Target, a bacteriohemerythrin from Desulfovibrionaceae: MPILAWSKELSVGFEAIDDDHRKLIALFNDAHEAAKATAPREFVEKLLTELIEYTGWHFDHEEGLMEQHGYDMIESHKLEHRELADNANMLYVQYLGGDDTVPGVLLPFLRNWLTAHIMGSDRRLGDFLNGYRRREL
Binder, the starting nanobody: QVQLQESGGGLVQAGGSLRLSCAASAADFSRLMMGWYRQAPGKERAAAAAALDPDETYAADSVKGRFTISRDNAKNTVYLQMNSLKPEDTAVYYCAAVRKNRLGEKYWGQGTQVTVSS

Backbone model:
């Protein structure tokens, strides 16, 4: 069973961000399945590293859109990204150092955080971007 | 951009001590989580010690009480004091940095060899 399933309820109404979120969900599920199946540690580490790196890229992508369009809530949105990064990096570094219990804590944490972030702050950003595009047309 | 350079490795007798240094070229060194990792021949790389925040450090169980990590933010340097060395501590020791508030930003040094003879 996937740890997080894409559904239309997760859409923020902006295709570029929804595409990022679908890829992110796929990476979550790959890492979860590998950890649950007790795959070799090197493989689980590779998938967690890919997940962490893609999440960072996705945050940069969102922040780029916010800067490009003058999003008025950009600072509070960036703060959410930084707070996630602080918590996730602490666990990720512990995992790199050999703590094999980390996937069982980190993955549910990221799932819960991302779900709340997508349906809250990212949806507000999606609404803003769609309103901006209509005004420019 | 962060560049890391380790120094202080070498050959030492069992029971001896070494201090490793890692000099960092970084504008915001105080925002980096710094760690020392080691890789013995034929083994996976594993943490030896980490400085997660200025006031929070930990060491792996196999070296607890013997290895101490410390940092000097004014010199952009992190240290690993290694005491009561054993032959099983023989490894390449790597300095690593993770930018605390950015996901996916990780840096490694080139490594320094520590060899503990019996």

Residue numbers run sequentially along each chain. Structures and outcomes alike are computed here, not measured, so every ranking below is a prediction.

The nanobody sits against helices of the target. This surface is mixed: Ile52, Thr55, Phe59 and Ala85 offer a largely apolar patch, Asp60 and Asp86 carry negative charge, Arg82 carries positive charge, and Asn89, Tyr92, Val93 and Leu96 line another stretch. On the binder, Leu103 in CDR3 fills the apolar patch, while Arg102 forms a salt bridge with target Asp60. The backbones of binder Arg99, Lys100 and Arg102 hydrogen-bond to target Asn89. Met33 in CDR1 lies against Asn89 too, Leu52 in CDR2 meets Val93, and framework residues Tyr37 and Ala47 reach Leu96 and Gly97. Each variant below is compared with the parent sequence, the best design so far.

The first variant carries two CDR3 mutations, Lys100Asn and Lys106Met. In the parent sequence, Lys100 packs against target Asp86 and its backbone hydrogen-bonds to Asn89, while Lys106 hydrogen-bonds to Tyr92. Computed binding goes down sharply, and the parent sequence stays. The model finds no reliable placement for the variant. Both mutations remove a positive charge near an acidic surface, which may contribute, but the pair cannot be separated.

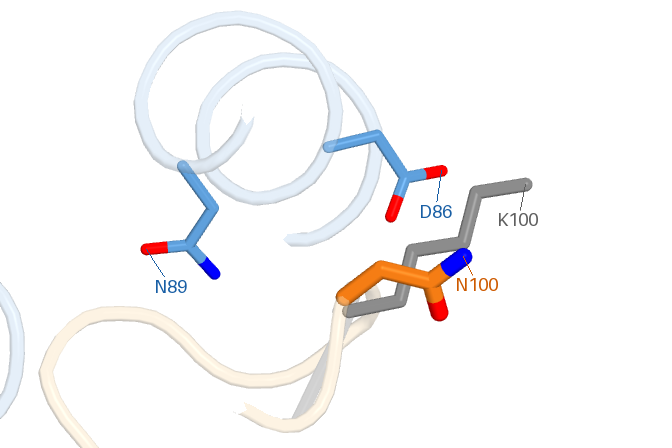
Lys100Asn in close-up, with the old side chain gray, the new one orange, and target residues Asp86 and Asn89 blue. These views use one predicted model apiece and draw its polar contacts as dashes; the text goes by what most predictions agree on, which may be fewer bonds.

Next comes Met33Arg in CDR1. Met33 is an apolar side chain resting against target Asn89. The mutation is expected to reduce affinity by a large margin, so the parent sequence is kept. Again no dependable pose emerges. A likely reason is that arginine brings a charge to a spot where methionine makes an uncharged packing contact.

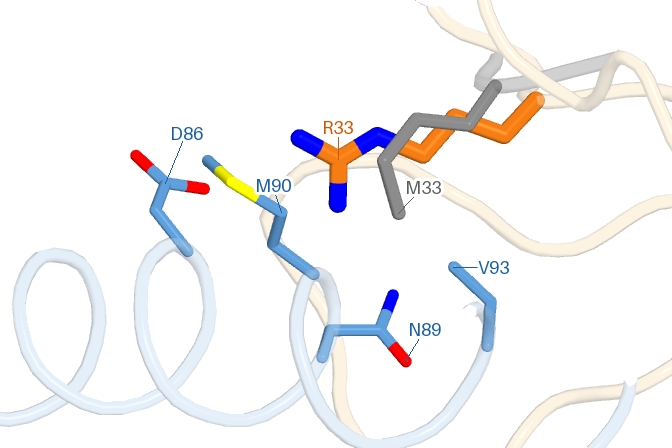
Met33Arg in close-up, with target residues Asp86, Asn89, Met90 and Val93.

Asn101Asp changes a neutral CDR3 side chain that packs against target Arg82 into an acidic one of similar size. The variant ranks lower, and the parent sequence is unchanged. Asp101 still packs against Arg82, and Ala47 gains contact with Leu96, but Lys106 loses its hydrogen bond to Tyr92. Opposite charges at Arg82 might seem favorable, so the contacts do not clearly explain the drop.

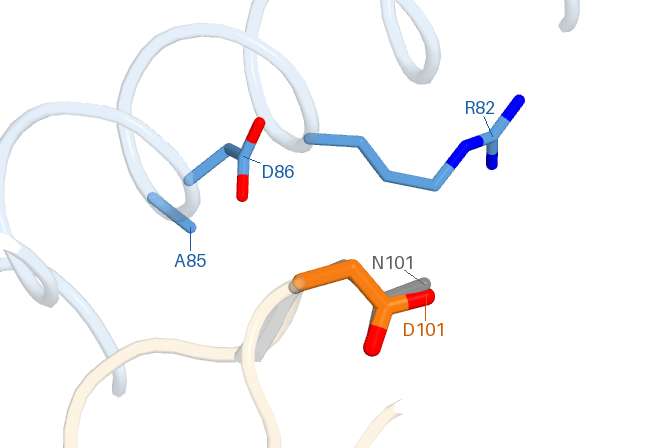
Asn101Asp in close-up, with target residues Arg82, Ala85 and Asp86.

Glu105Trp replaces an acidic CDR3 residue that has no steady contact with the target. Predicted binding is stronger, and this variant becomes the new parent sequence. Trp105 itself makes only slight contact with target Tyr92. Elsewhere, Met33 and Ala50 now reach Val93 and Ala47 reaches Leu96, while Tyr37 gives up Leu96, Ala47 gives up Gly97 and Val98 gives up Asn89. A large aromatic side chain probably suits the surroundings of Tyr92 better than a charged one.

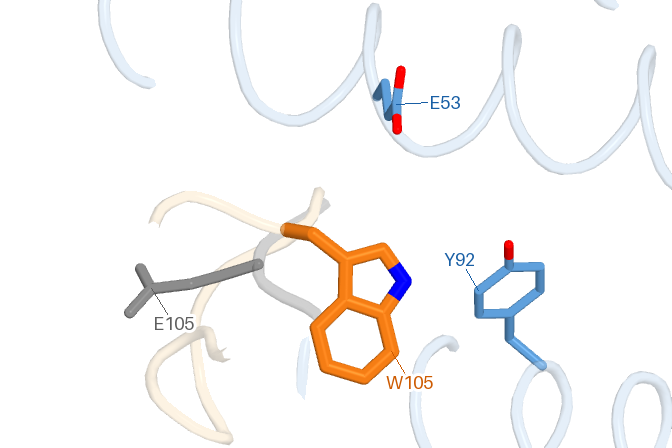
Glu105Trp in close-up, with target residues Glu53 and Tyr92.

With Trp105 in place, Leu103Pro alters the residue that packs on target Ile52, Thr55 and Ala85. Computed binding falls far below that of the parent sequence, which remains in use. The variant has no trustworthy pose. Proline is apolar too, but it is rigid and smaller than leucine, so it may neither fill the patch nor let the loop keep its shape.

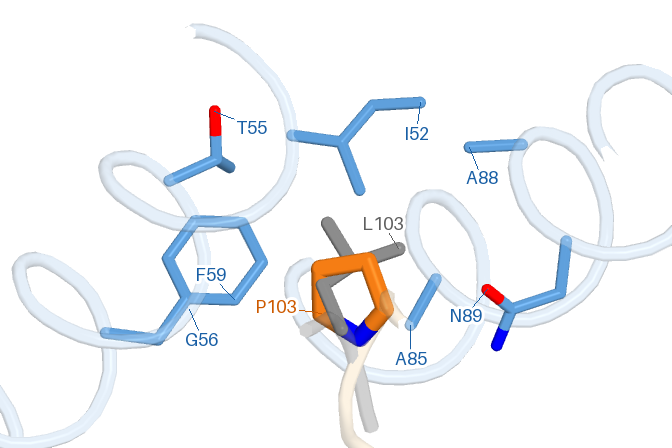
Leu103Pro in close-up, with target residues Ile52, Thr55, Gly56, Phe59, Ala85, Ala88 and Asn89.

Two neighboring mutations follow together: Gly104Thr and Trp105Met. Gly104 lightly brushes target Ile52 and Glu53, and Trp105 does the same with Tyr92. The pair ranks much lower, and neither mutation is carried forward. Its placement is unreliable. Added bulk at glycine and the loss of an aromatic ring are both plausible causes, but this variant cannot tell them apart.

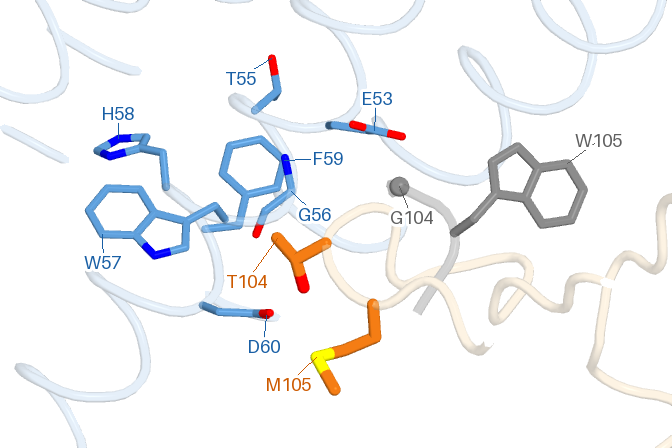
Gly104Thr and Trp105Met, laid onto the earlier design's pose, with target residues Glu53, Thr55, Gly56, Trp57, His58, Phe59 and Asp60.

Another double variant combines Lys100Arg with Arg102His. Before the change, the backbones of both residues hydrogen-bond to target Asn89. The Arg102 side chain also bridges to Asp60 and Glu63 while lying close to Arg82, a like charge. Together the mutations are expected to enhance affinity, and both enter the parent sequence. Arg100 now forms a salt bridge with Asp86, though it packs near Arg82, and His102 keeps the backbone bond to Asn89. Met33 gains Met90, Tyr37 gains Leu96, and Ala47 gains a backbone bond to Leu96; Leu52 loses Val93 and Lys64 loses its bond to Gly97. The new salt bridge may outweigh those given up, but the credit belongs to the pair.

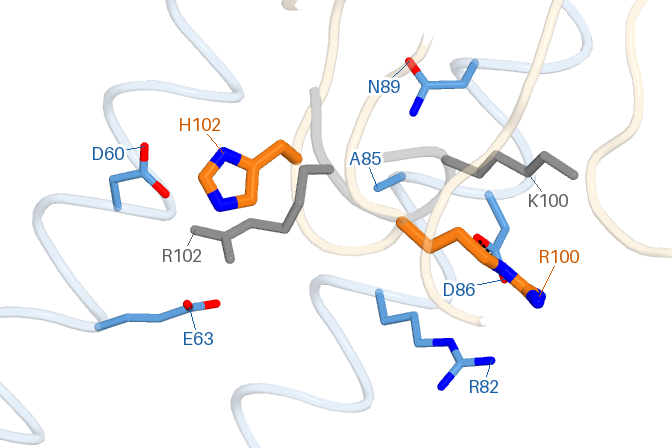
Arg102His and Lys100Arg in close-up, with target residues Asp60, Glu63, Arg82, Ala85, Asp86 and Asn89.

Met33Arg is now tested in this new background, where Met33 packs against target Asn89, Met90 and Val93. Its predicted binding is far weaker, and the parent sequence holds. As before, the model cannot settle the complex. Charge in a mainly apolar contact remains the simplest explanation.

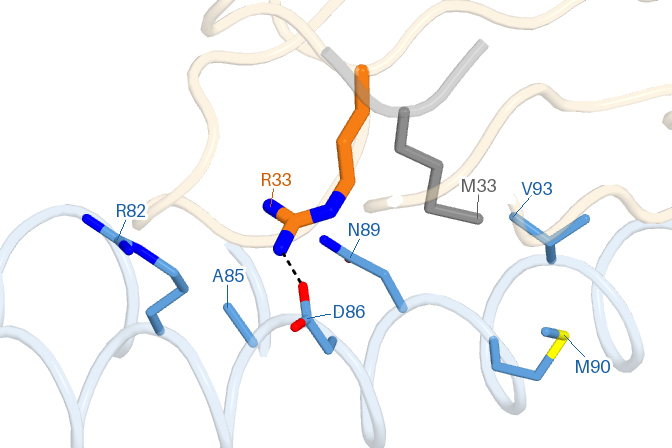
Met33Arg in the newer background, with target residues Arg82, Ala85, Asp86, Asn89, Met90 and Val93.

Leu103Ser revisits the apolar patch, where Leu103 now touches target Ile52, Thr55, Gly56, Phe59, Leu84 and Ala85. Computed binding drops steeply, leaving the parent sequence as it was. Ser103 hydrogen-bonds to the backbone of Ile52 and Gly56, yet of the old packing contacts only Ile52 remains. The small polar side chain probably cannot make up for the lost apolar contact.

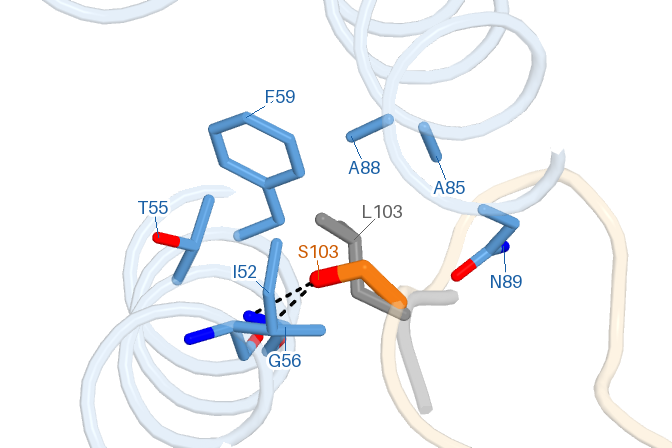
Leu103Ser in close-up, with target residues Ile52, Thr55, Gly56, Phe59, Ala85, Ala88 and Asn89.

Asp28Thr in CDR1 is paired with Leu103Met. Asp28 has no steady target contact, whereas Leu103 fills the patch just described. The variant ranks about level with the parent sequence, which is retained. Thr28 also stays clear of the target. Met103 keeps Ile52, Thr55 and Ala85 and adds Asn89, but loses Gly56, Phe59 and Leu84. Methionine is apolar and similar in size to leucine, which may explain why the pair is tolerated.

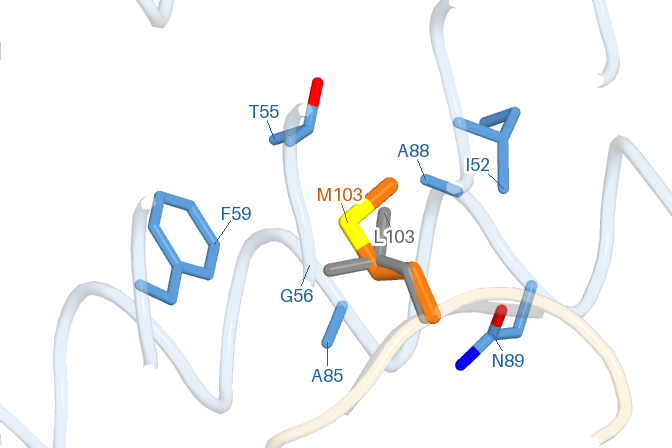
Leu103Met in close-up, with target residues Ile52, Thr55, Gly56, Phe59, Ala85, Ala88 and Asn89.

Leu103Met appears again, this time with His102Arg. His102 contributes a backbone hydrogen bond to target Asn89, and Leu103 packs as before. This combination ranks lower and is not adopted. Arg102 keeps the backbone bond and regains a salt bridge with Asp60, but again sits near Arg82. Met103 touches Ile52, Thr55, Leu84, Ala85 and Ala88. Since Arg100 also lies near Arg82, crowded positive charge is a possible cause, though the two mutations are not isolated.

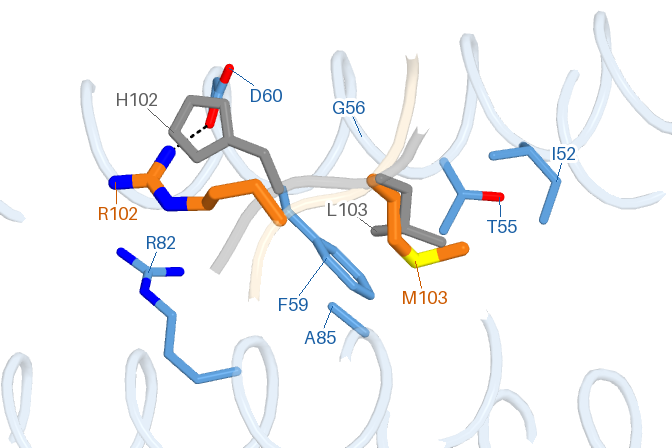
Leu103Met and His102Arg in close-up, with target residues Ile52, Thr55, Gly56, Phe59, Asp60, Arg82 and Ala85.

Lys106Gly removes a CDR3 side chain that has no steady target contact in the current parent sequence. Even so, predicted binding is much weaker, and lysine stays. Gly106 touches nothing on the target either, but the whole pose shifts. Met33 loses Met90, and Tyr37 and Ala47 lose Leu96; Leu52 regains Val93, Lys64 regains its bond to the backbone of Gly97, and the Arg100 backbone bonds to Asn89. Glycine's flexibility may disturb the loop, an indirect effect that the contacts cannot prove.

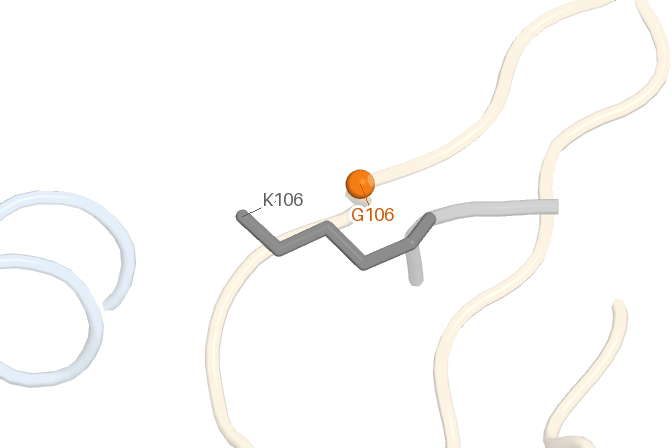
Lys106Gly in close-up, with no target residue close enough to be drawn.

Met33Arg is next combined with Leu103Met. The parent residues pack on two separate areas: Met33 on target Asn89, Met90 and Val93, and Leu103 on the apolar patch. The double variant ranks far lower, and the parent sequence continues. No reliable pose is found. Arginine's charge is the likelier problem, because Met33Arg also fails alone, while Leu103Met is tolerated alongside Asp28Thr.

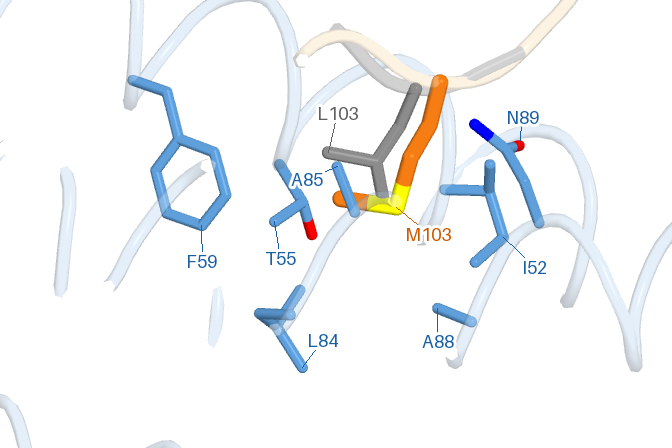
Leu103Met in close-up, with target residues Ile52, Thr55, Phe59, Leu84, Ala85, Ala88 and Asn89.

Tyr58Gln in CDR2 joins Asn101Asp in CDR3. Tyr58 packs against target Val93 and Gln94, and Asn101 lies loosely near Glu63, Arg82 and Ala85. Computed binding is essentially unchanged, so the parent sequence is not replaced. The pose shifts: Gln58 meets Val93 and Gly97, Asp101 packs on Arg82 and makes a backbone bond to it, and Lys106 forms a salt bridge with Asp60. Met33 loses Met90, while Tyr37 and Ala47 lose Leu96. Gains and losses may roughly balance.

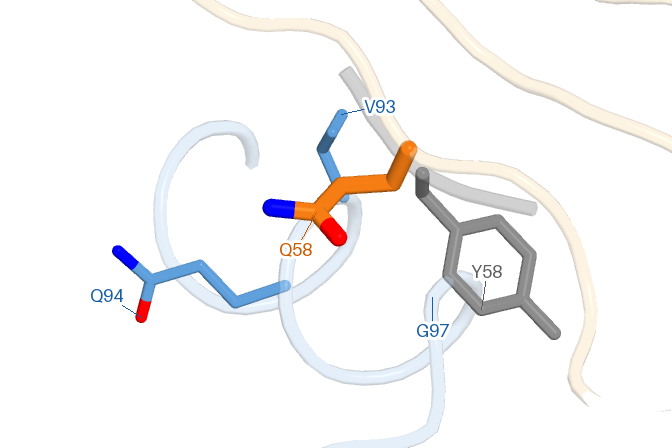
Tyr58Gln, with the old binder laid onto the new pose and target residues Val93, Gln94 and Gly97.

Gly104His places a ring where glycine makes a backbone hydrogen bond to target Asn89. Predicted binding is weaker, and glycine remains in the parent sequence. His104 hydrogen-bonds to Glu53 and packs against it, but the bond to Asn89 disappears and Leu103 loses Gly56, Phe59 and Leu84. The larger side chain probably disturbs its neighbor's apolar packing.

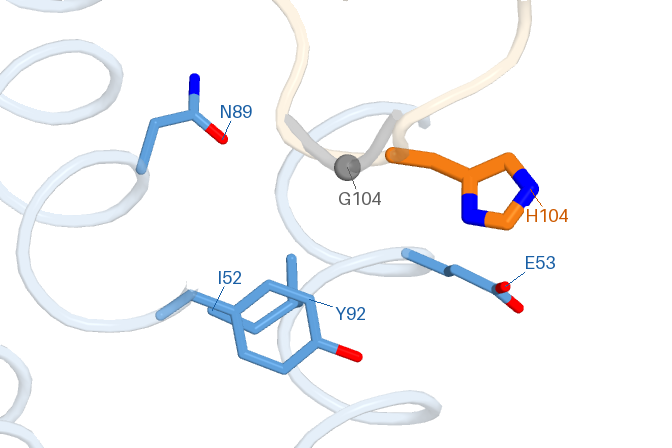
Gly104His in close-up, with target residues Ile52, Glu53, Asn89 and Tyr92.

Tyr58His exchanges one aromatic ring for a smaller, more polar one at the position that packs on target Val93 and Gln94. The variant ranks lower, and the parent sequence stands. His58 keeps both contacts, but the pose shifts, with Met33 losing Met90 and Tyr37 and Ala47 losing Leu96. Binder Asp61 also comes near target Asp100, a like charge. The contacts do not settle the cause, since similar losses accompany the level result for Tyr58Gln with Asn101Asp.

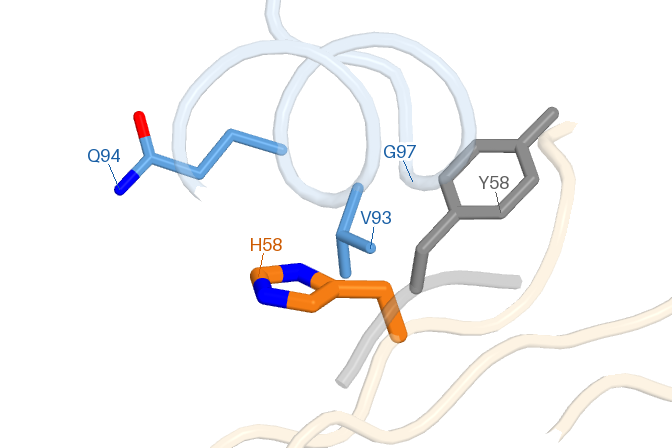
Tyr58His, with the old binder laid onto the new pose and target residues Val93, Gln94 and Gly97.

The best design overall carries Lys100Arg, Arg102His and Glu105Trp, and ranks far above the starting nanobody in the predictions.

Final binder: QVQLQESGGGLVQAGGSLRLSCAASAADFSRLMMGWYRQAPGKERAAAAAALDPDETYAADSVKGRFTISRDNAKNTVYLQMNSLKPEDTAVYYCAAVRRNHLGWKYWGQGTQVTVSS

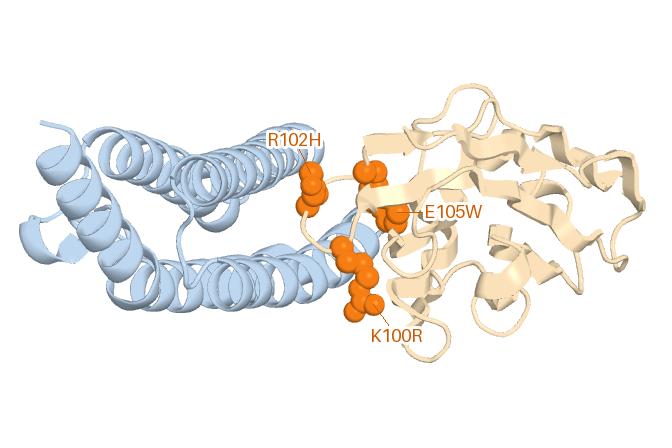
The whole final complex, with the target pale blue, the binder pale orange, and the side chains that differ from the start shown as orange spheres.

For this target, the predictions favor an apolar side chain at binder position 103, set against Ile52, Thr55, Phe59, Leu84 and Ala85. Leucine serves well, methionine may be tolerated, and proline and serine are poor choices. Position 33 favors methionine beside Asn89, Met90 and Val93; arginine fares badly there every time. At 105, tryptophan is favored over glutamate, and in the final model it packs on Val93.

Charge needs careful placement. Arginine at 100 can pair with Asp86, and histidine at 102 keeps the backbone bond to Asn89 without adding another full positive charge near Arg82, though these two are supported only as a pair. Glycine is the safer choice at 104, where histidine ranks lower and threonine fails in a double variant. Lysine at 106 is worth keeping even without a steady contact, because glycine there is costly. Tyrosine at 58 is preferable to histidine, while glutamine remains unresolved. Aspartate at 101 offers no demonstrated gain: it ranks lower alone and level when paired with Tyr58Gln.